The target is the 8-oxo-dGTP pyrophosphatase MutT, a NUDIX family protein from Alphaproteobacteria.

Target sequence: MAPDTRYGRFDMKKVELGAGAPQETQSQFAALCYRSAGKDGVEILLITSRDTGRWIIPKGWPMKGRNGSETALREAFEEAGVEGKPAATPIGVYSYDKVLDNGALQPCIVSVFPVKVSKLRKKYPEVGQRTRRWFKPKKAAEKVNEEELRALLANFAPA

Starting minibinder sequence: MKTKKEKEEEEEKARKEFREMMKEFLKLMLEQYAKGTLSERTIRLLLSFVLEEAKYLGDEELEKYVKELIEKVEEIKKQ

Computed backbone of the complex, before any changes:
């Protein structure tokens, strides 16, 4: 049984710890959204970023009242219209540097949660702002920039 | 509806469940680092982040565990 990590003080403190002094490591949660492709295994949903149009997976900052898996699912809904079931435990992490408005680099660690997609909604908060598309695992890996994320996507198999 | 005692017991159980999940996850990430599939930078960022989280929460058991994993990263690096 996946632990329920959503409790008041802890959820609030994970958000605030990440939002402390500039350049301290921050945490994000991401959704590896997948569907069965029959005998072909699985397909992975990627979306385009709003700024550069690069292929990414849905991700975002911690949310008050939500643990990491719930945050990942909510971001997948908001950015890609995903309804589904997130795994309670992440399958991996990757890191990147976020460029801040002042030019400084913010180290970020991103915990990646599989999300089994049951439905793609046609109406959702960011519809029209991003492209969403299914890819086979190795092809999805070719589309993203972060090497550790590439490895997670290329080797993904649901438990 | 719930008493203060019942709420405190639920919170402690949730905290224990989170600690055990985090310990299992960190062990897996250390194994990926040892295999070379997770970078030194990423494992250090992760462990440092969780260490500070454990200190903030007052979770001494998780703090001790993370410190042990930090030592293991140094041991693996020296190999």

Every structure here is modeled, and every statement about binding is a prediction from those models, not a measurement.

## Design 1: positions 46 and 53

Leu46→Met/Glu53→Gln gives a predicted loss of affinity. On the binder's second helix, Glu53 rests against the target's Phe10, whereas Gln53 only grazes the target's Met12. Met46 settles against the target's Ile109, which leucine merely brushed, but the binder shifts and trades contacts elsewhere. Neither mutation can be blamed alone. The starting design remains the incumbent, the best so far and the base for the next mutations.

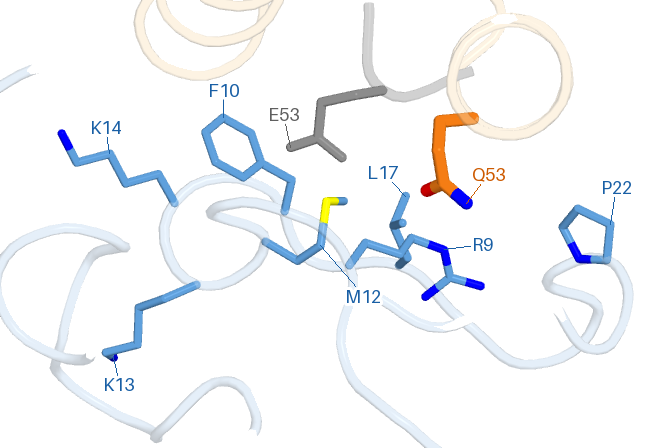
Glu53→Gln, with the old side chain in gray, the new one in orange, and target residues including Phe10 and Met12 in blue. Here and below, any dashes link polar atoms that lie close in one sampled model; the text counts only contacts that most of the models share.

## Design 2: positions 14 and 17

With Ala14→Lys/Glu17→Ile installed, the binder is predicted to match the incumbent. Both positions lie on the first helix, and neither original residue steadily touches the target. Lys14 stays free, while Ile17 reaches the target's Pro3. An added nonpolar contact need not bring a gain, and the pair is not kept.

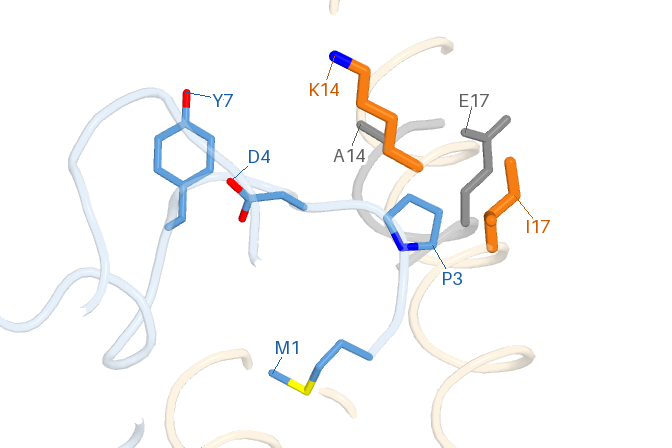
Ala14→Lys/Glu17→Ile beside the target's Met1, Pro3, Asp4 and Tyr7.

## Design 3: positions 17 and 56

Assessed for binding, Glu17→Arg/Tyr56→Phe is computed to hold about as strongly as the incumbent, which stays. Arg17 finds no steady partner. Removing the hydroxyl from the binder's Tyr56 ends both its hydrogen bond and its packing with the target's Lys13, while the binder's Leu57 meets the target's Tyr7. The Lys13 interaction seems either dispensable or easily offset.

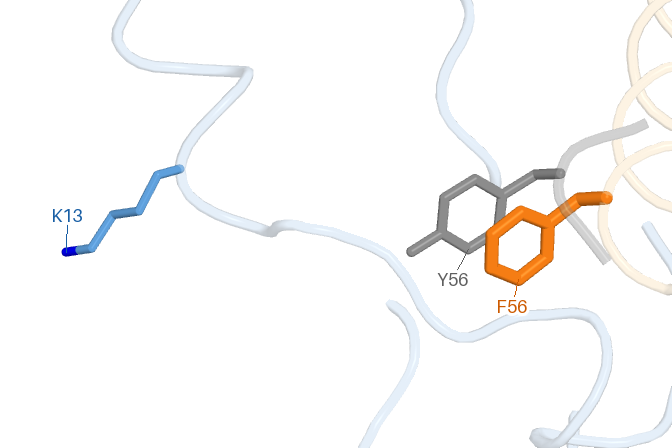
Tyr56→Phe with the target's Lys13.

## Design 4: positions 15 and 53

The model suggests that Arg15→Leu/Glu53→Trp leaves affinity lower than before. Leu15 skims the target's Arg6, and the large Trp53 ring extends beyond the target's Phe10 to Asp11 and Val15. The binder also moves, and its Leu45 loses the target's Thr25. Accommodating the ring may cost more than its contacts return, although the two mutations are not separated. Both are discarded.

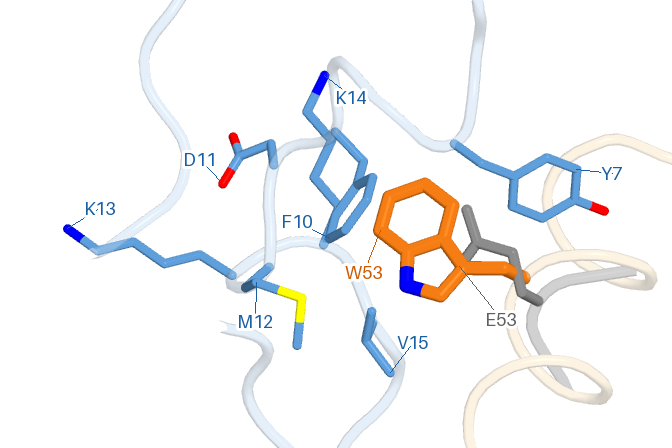
Glu53→Trp among target residues including Phe10, Asp11 and Val15.

## Design 5: positions 17 and 49

If Glu17→Ala/Phe49→Leu is tested, it is expected to come out level with the incumbent. Position 17 remains off the interface. On the second helix, Phe49 lies across the target's Thr25, Ser27 and Ile109; leucine retains Thr25 and Ile109 as the binder shifts. An aromatic ring therefore looks optional here. The incumbent is unchanged.

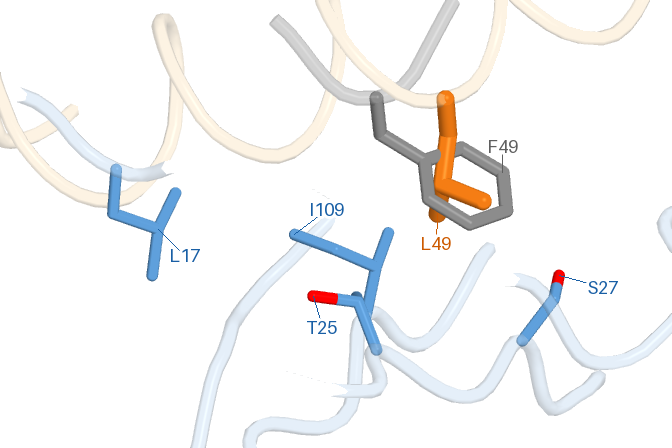
Phe49→Leu with the target's Leu17, Thr25, Ser27 and Ile109.

## Design 6: positions 17 and 25

Glu17→Gln/Phe25→Ile gives a predicted gain in affinity. On the first helix, Phe25 presses against the target's Pro90 and Gly92, while the smaller Ile25 only brushes Pro90, Val93 and Ser111. The binder resettles, giving up some contacts but laying its Leu28 along the target's Pro90, Ile91 and Gly92.

Removing the ring plausibly lets the helix fit this strand better. Gln17 has no steady target contact, though a contribution cannot be excluded. This design becomes the incumbent.

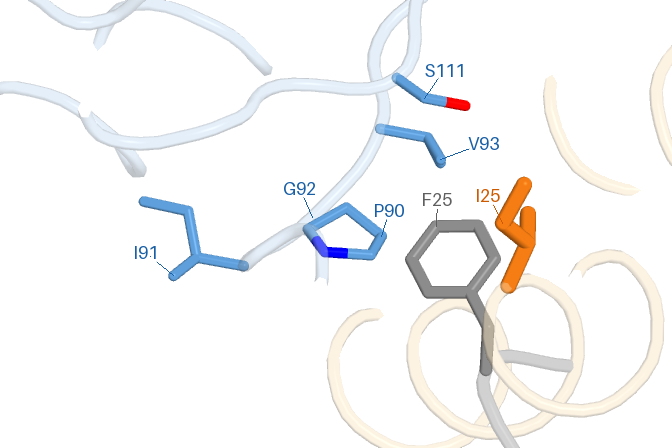
Phe25→Ile with the target's Pro90, Ile91, Gly92, Val93 and Ser111.

## Design 7: positions 24 and 28

With Glu24→Met/Leu28→Val installed, the design is predicted to be a superior binder. Val28 preserves leucine's contacts with the target's Pro90, Ile91 and Gly92. Glu24 grazed only Pro90 in the target's loop, while Met24 also lightly touches Ala88 and Thr89. Elsewhere, the binder's Leu46 gains the target's Val93. An uncharged side chain by the loop and a compact one by the strand may improve the fit, but their shares are unknown. Both are carried forward.

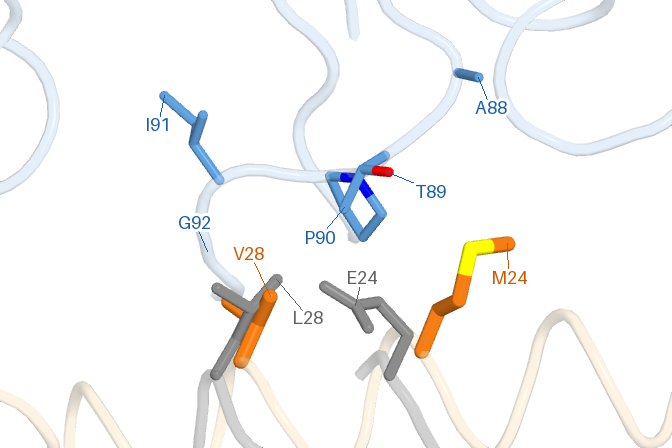
Glu24→Met/Leu28→Val along the target's Ala88 to Gly92.

## Design 8: positions 32 and 38

Assessed for binding, Gln32→Leu/Leu38→Ala is computed to hold less strongly than the incumbent. Gln32, on the first helix, hydrogen bonds to the backbone of the target's Val93, which leucine's hydrocarbon side chain cannot do. In the binder's loop, Leu38 sits against the target's Val93 and Glu148, while alanine scarcely reaches Glu148. The binder shifts as well. Either loss could matter, and the pair is dropped.

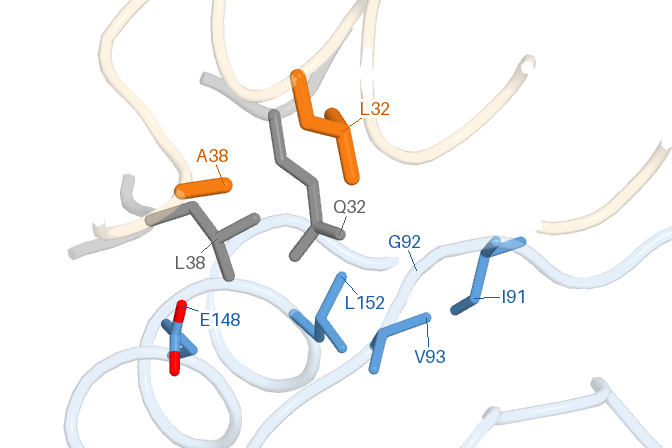
Gln32→Leu/Leu38→Ala with target residues including Gly92, Val93 and Glu148.

## Design 9: positions 32 and 46

The model suggests that Gln32→Leu/Leu46→Val leaves affinity below that of the incumbent, which stays. The hydrogen bond to the target's Val93 disappears again, and the shorter Val46 keeps the target's Ile109 but loses Val93. Two setbacks sharing Gln32→Leu point toward that bond, since a strand's backbone benefits from a polar partner, but neither isolates it.

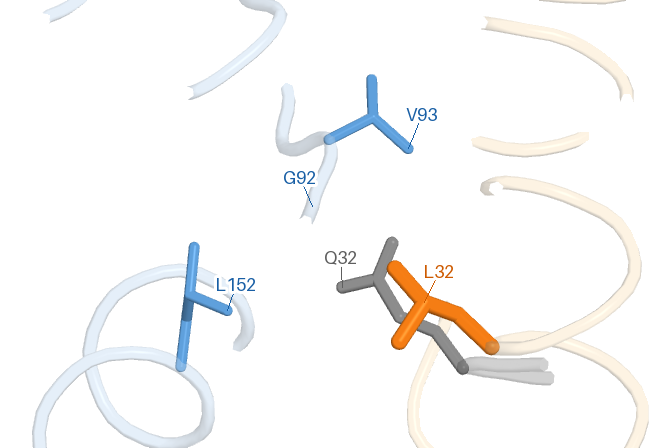
Gln32→Leu with the target's Gly92, Val93 and Leu152.

## Design 10: positions 32 and 41

If Gln32→Arg/Arg41→Thr is tested, it is expected to fall far behind the incumbent. The pair replaces both the glutamine that bonds to the target's Val93 and the second-helix arginine that forms a salt bridge with the target's Asp97. The model cannot place this binder reliably, so its new contacts are unknown. Losing polar anchors on both helices is a plausible cause, and neither mutation is kept.

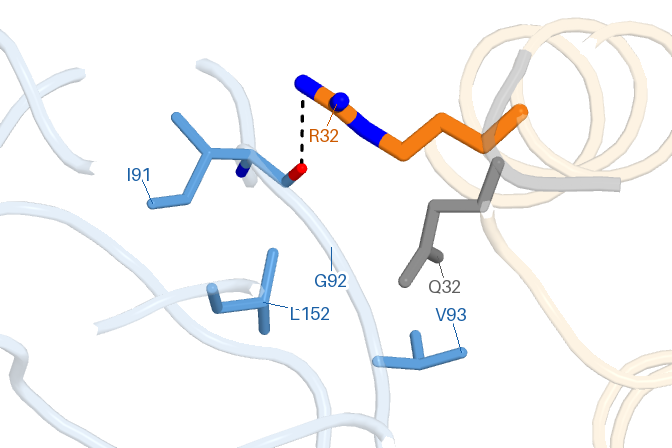
Gln32→Arg with the target's Ile91, Gly92, Val93 and Leu152.

## Design 11: positions 7 and 53

Lys7→Glu/Glu53→Lys gives predicted parity in affinity, so the incumbent stands. Position 7 has no steady target contact with either charge. Lys53 leans on the target's Phe10 just as glutamate did, suggesting that this contact uses the side chain's carbon stem more than its charged tip.

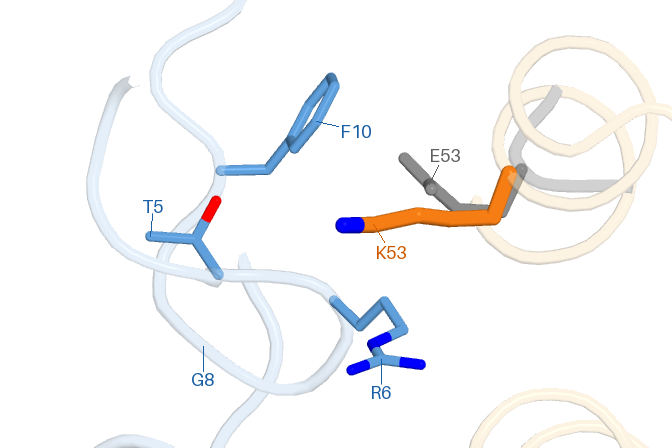
Glu53→Lys with the target's Thr5, Arg6, Gly8 and Phe10.

## Design 12: positions 21 and 29

With Met21→Glu/Met29→Ala installed, the binder is predicted to surpass the incumbent. On the first helix, Met21 simply rests against the target's Asn67, whereas Glu21 hydrogen bonds to the target's Tyr7 and the backbone of Gly68. A carboxylate is a much better acceptor than methionine's sulfur, which may explain why it suits this site.

Ala29 grazes the target's Val93, where Met29 had no steady contact. The binder's Met24 also settles onto the target's Thr89 and Pro90, while its Leu46 loses Val93. The credit belongs to the pair, and both mutations enter the new incumbent.

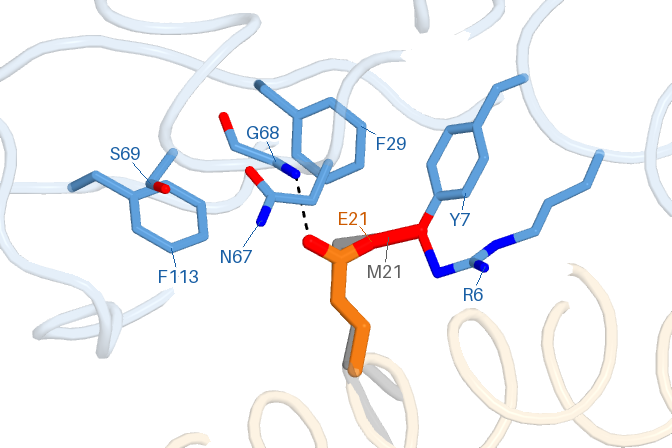
Met21→Glu among target residues including Tyr7, Asn67 and Gly68.

## Design 13: positions 49 and 71

Assessed for binding, Phe49→Tyr/Glu71→Gly is computed to hold about as strongly as the incumbent. Tyr49 covers the target's Thr25 and Ser27 as phenylalanine does, and its hydroxyl finds no hydrogen bond to the target. Position 71, on the third helix, is out of contact before and after. Neither mutation is adopted.

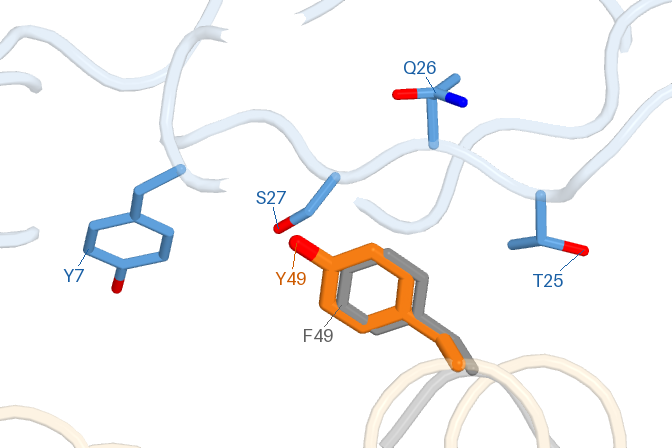
Phe49→Tyr with the target's Tyr7, Thr25, Gln26 and Ser27.

## Design 14: positions 27 and 42

The model suggests that Lys27→Arg/Thr42→Ser leaves affinity about where it was. Position 27 does not engage the target. Thr42, early in the second helix, nestles against the target's Tyr94, Ser95 and Glu148 and hydrogen bonds to the latter two. Serine lacks the methyl group and loses the packing but keeps the bonds, so the hydroxyl appears to be the important part. The incumbent remains.

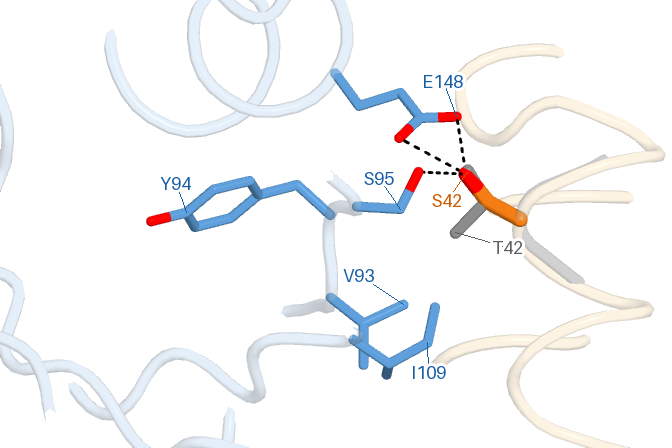
Thr42→Ser with target residues including Tyr94, Ser95 and Glu148.

## Design 15: positions 2 and 48

If Lys2→Leu/Ser48→Asn is tested, it is expected to finish level with the incumbent. Position 2 lies at the binder's amino terminus and position 48 on its second helix. Neither holds a lasting target contact in either form, which fits the neutral result, and the pair is set aside.

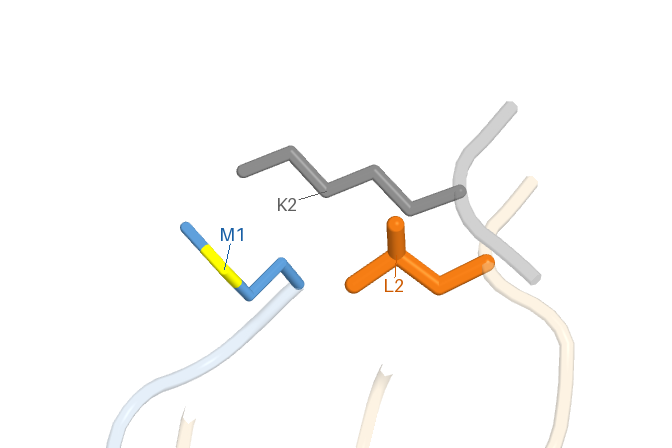
Lys2→Leu with the target's Met1.

## Design 16: positions 15 and 27

Arg15→Met/Lys27→Arg gives essentially unchanged predicted affinity. One mutation removes a positive charge from the first helix and the other conserves one, but neither position steadily meets the target. A new contact between the binder's Met22 and the target's Tyr7 brings no evident benefit, and the incumbent is retained.

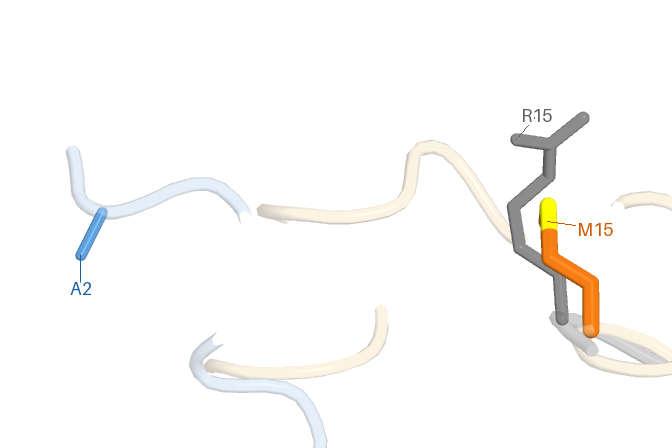
Arg15→Met with the target's Ala2.

## Design 17: positions 42 and 49

With Thr42→Ser/Phe49→Tyr installed, the design is predicted to be an equivalent binder. Ser42 again preserves the hydrogen bonds to the target's Ser95 and Glu148, and Tyr49 now touches the target's Gln26 along with Thr25 and Ser27. These conservative mutations, each tolerated in an earlier pairing, are also tolerated together, but they do not displace the incumbent.

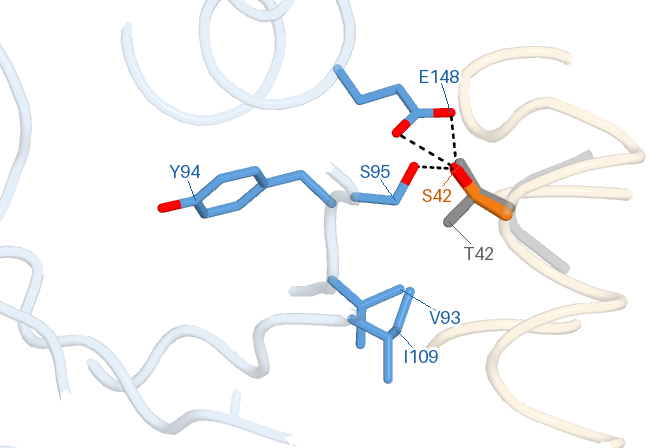
Thr42→Ser beside the target's Val93, Tyr94, Ser95, Ile109 and Glu148.

## Design 18: positions 11 and 48

Assessed for binding, Glu11→Arg/Ser48→Asn is computed to hold about as well as the incumbent, which stays. Glu11, on the first helix, only skims the target's Pro3, and neither Arg11 nor Asn48 has a steady partner. The charge reversal probably lies too far toward the edge of the interface to matter.

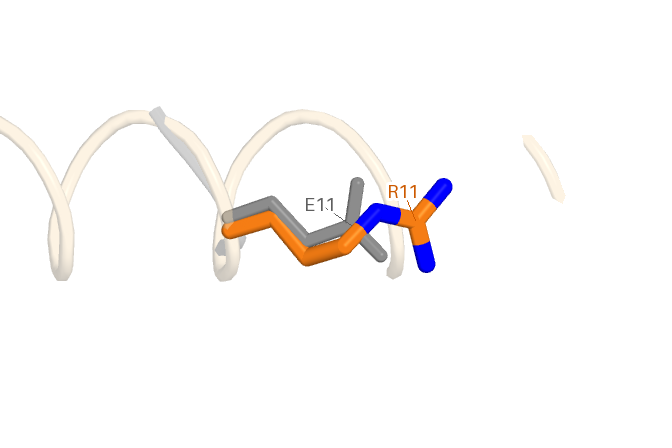
Glu11→Arg, with the old binder superimposed on the new pose and no target residue near enough to draw.

## Design 19: positions 14 and 46

The model suggests that Ala14→Gly/Leu46→Ile leaves affinity much as it was. Glycine gives up alanine's contact with the target's Pro3. Ile46, the same size as leucine but differently branched, stays against the target's Ile109, which the binder's Phe49 now also reaches. Preserving this hydrophobic contact may be why the swap is tolerated. Neither mutation is carried forward.

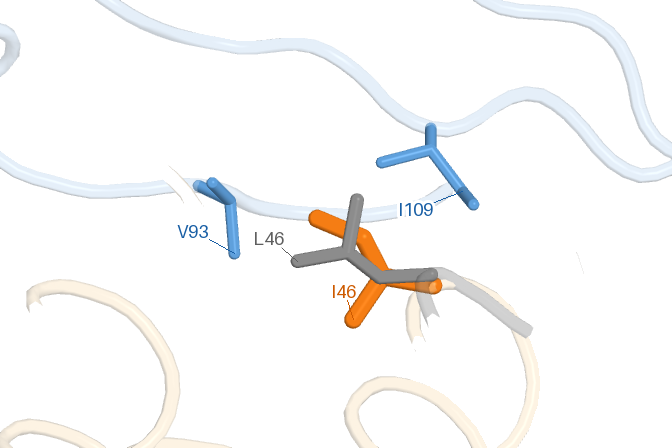
Leu46→Ile with the target's Val93 and Ile109.

## What the predictions favor

The best design overall is Design 12, which carries Glu17→Gln/Met21→Glu/Glu24→Met/Phe25→Ile/Leu28→Val/Met29→Ala. It is predicted to bind far better than the starting design, and its interface is modeled with confidence.

Final sequence: MKTKKEKEEEEEKARKQFREEMKMILKVALEQYAKGTLSERTIRLLLSFVLEEAKYLGDEELEKYVKELIEKVEEIKKQ

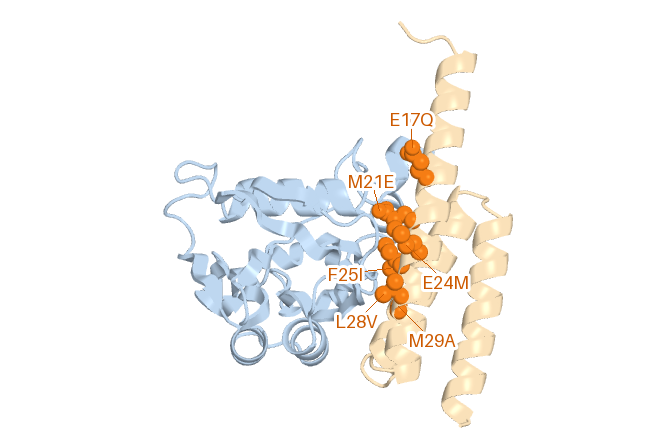
The whole final complex, with the target in pale blue, the binder in pale orange and the side chains that differ from the start as orange spheres.

On the first helix, the predictions favor nonpolar side chains of modest bulk: Met24 against the target's Thr89 and Pro90, Ile25 against Ser111, and Val28 against Ile91 and Gly92. Polar partners flank this patch. The binder's Glu21 bonds to the target's Tyr7 and Gly68, and its Gln32 to the backbone of Val93. Every gain comes from this helix, though always from paired mutations, so individual roles remain inferences.

In the loop and second helix, the favored designs keep Leu38 against the target's Val93 and Glu148, Ser39 bonded to Glu148, and Arg41 paired with Asp97. Position 42 suits a small hydroxyl side chain, threonine or serine, facing the target's Ser95 and Glu148. Leu45 and either leucine or isoleucine at 46 cover the target's Ile109, while position 49 accepts phenylalanine, tyrosine or leucine.

The predictions argue against replacing the binder's Gln32, above all together with Arg41. They also counsel caution over alanine at 38, methionine or valine at 46, and glutamine or tryptophan at 53, each seen only within a weaker pair. Changing residues outside the interface offers little, and extra contacts alone are no assurance of a gain. What this target appears to want is a close nonpolar fit along its strands, with polar partners in place around it.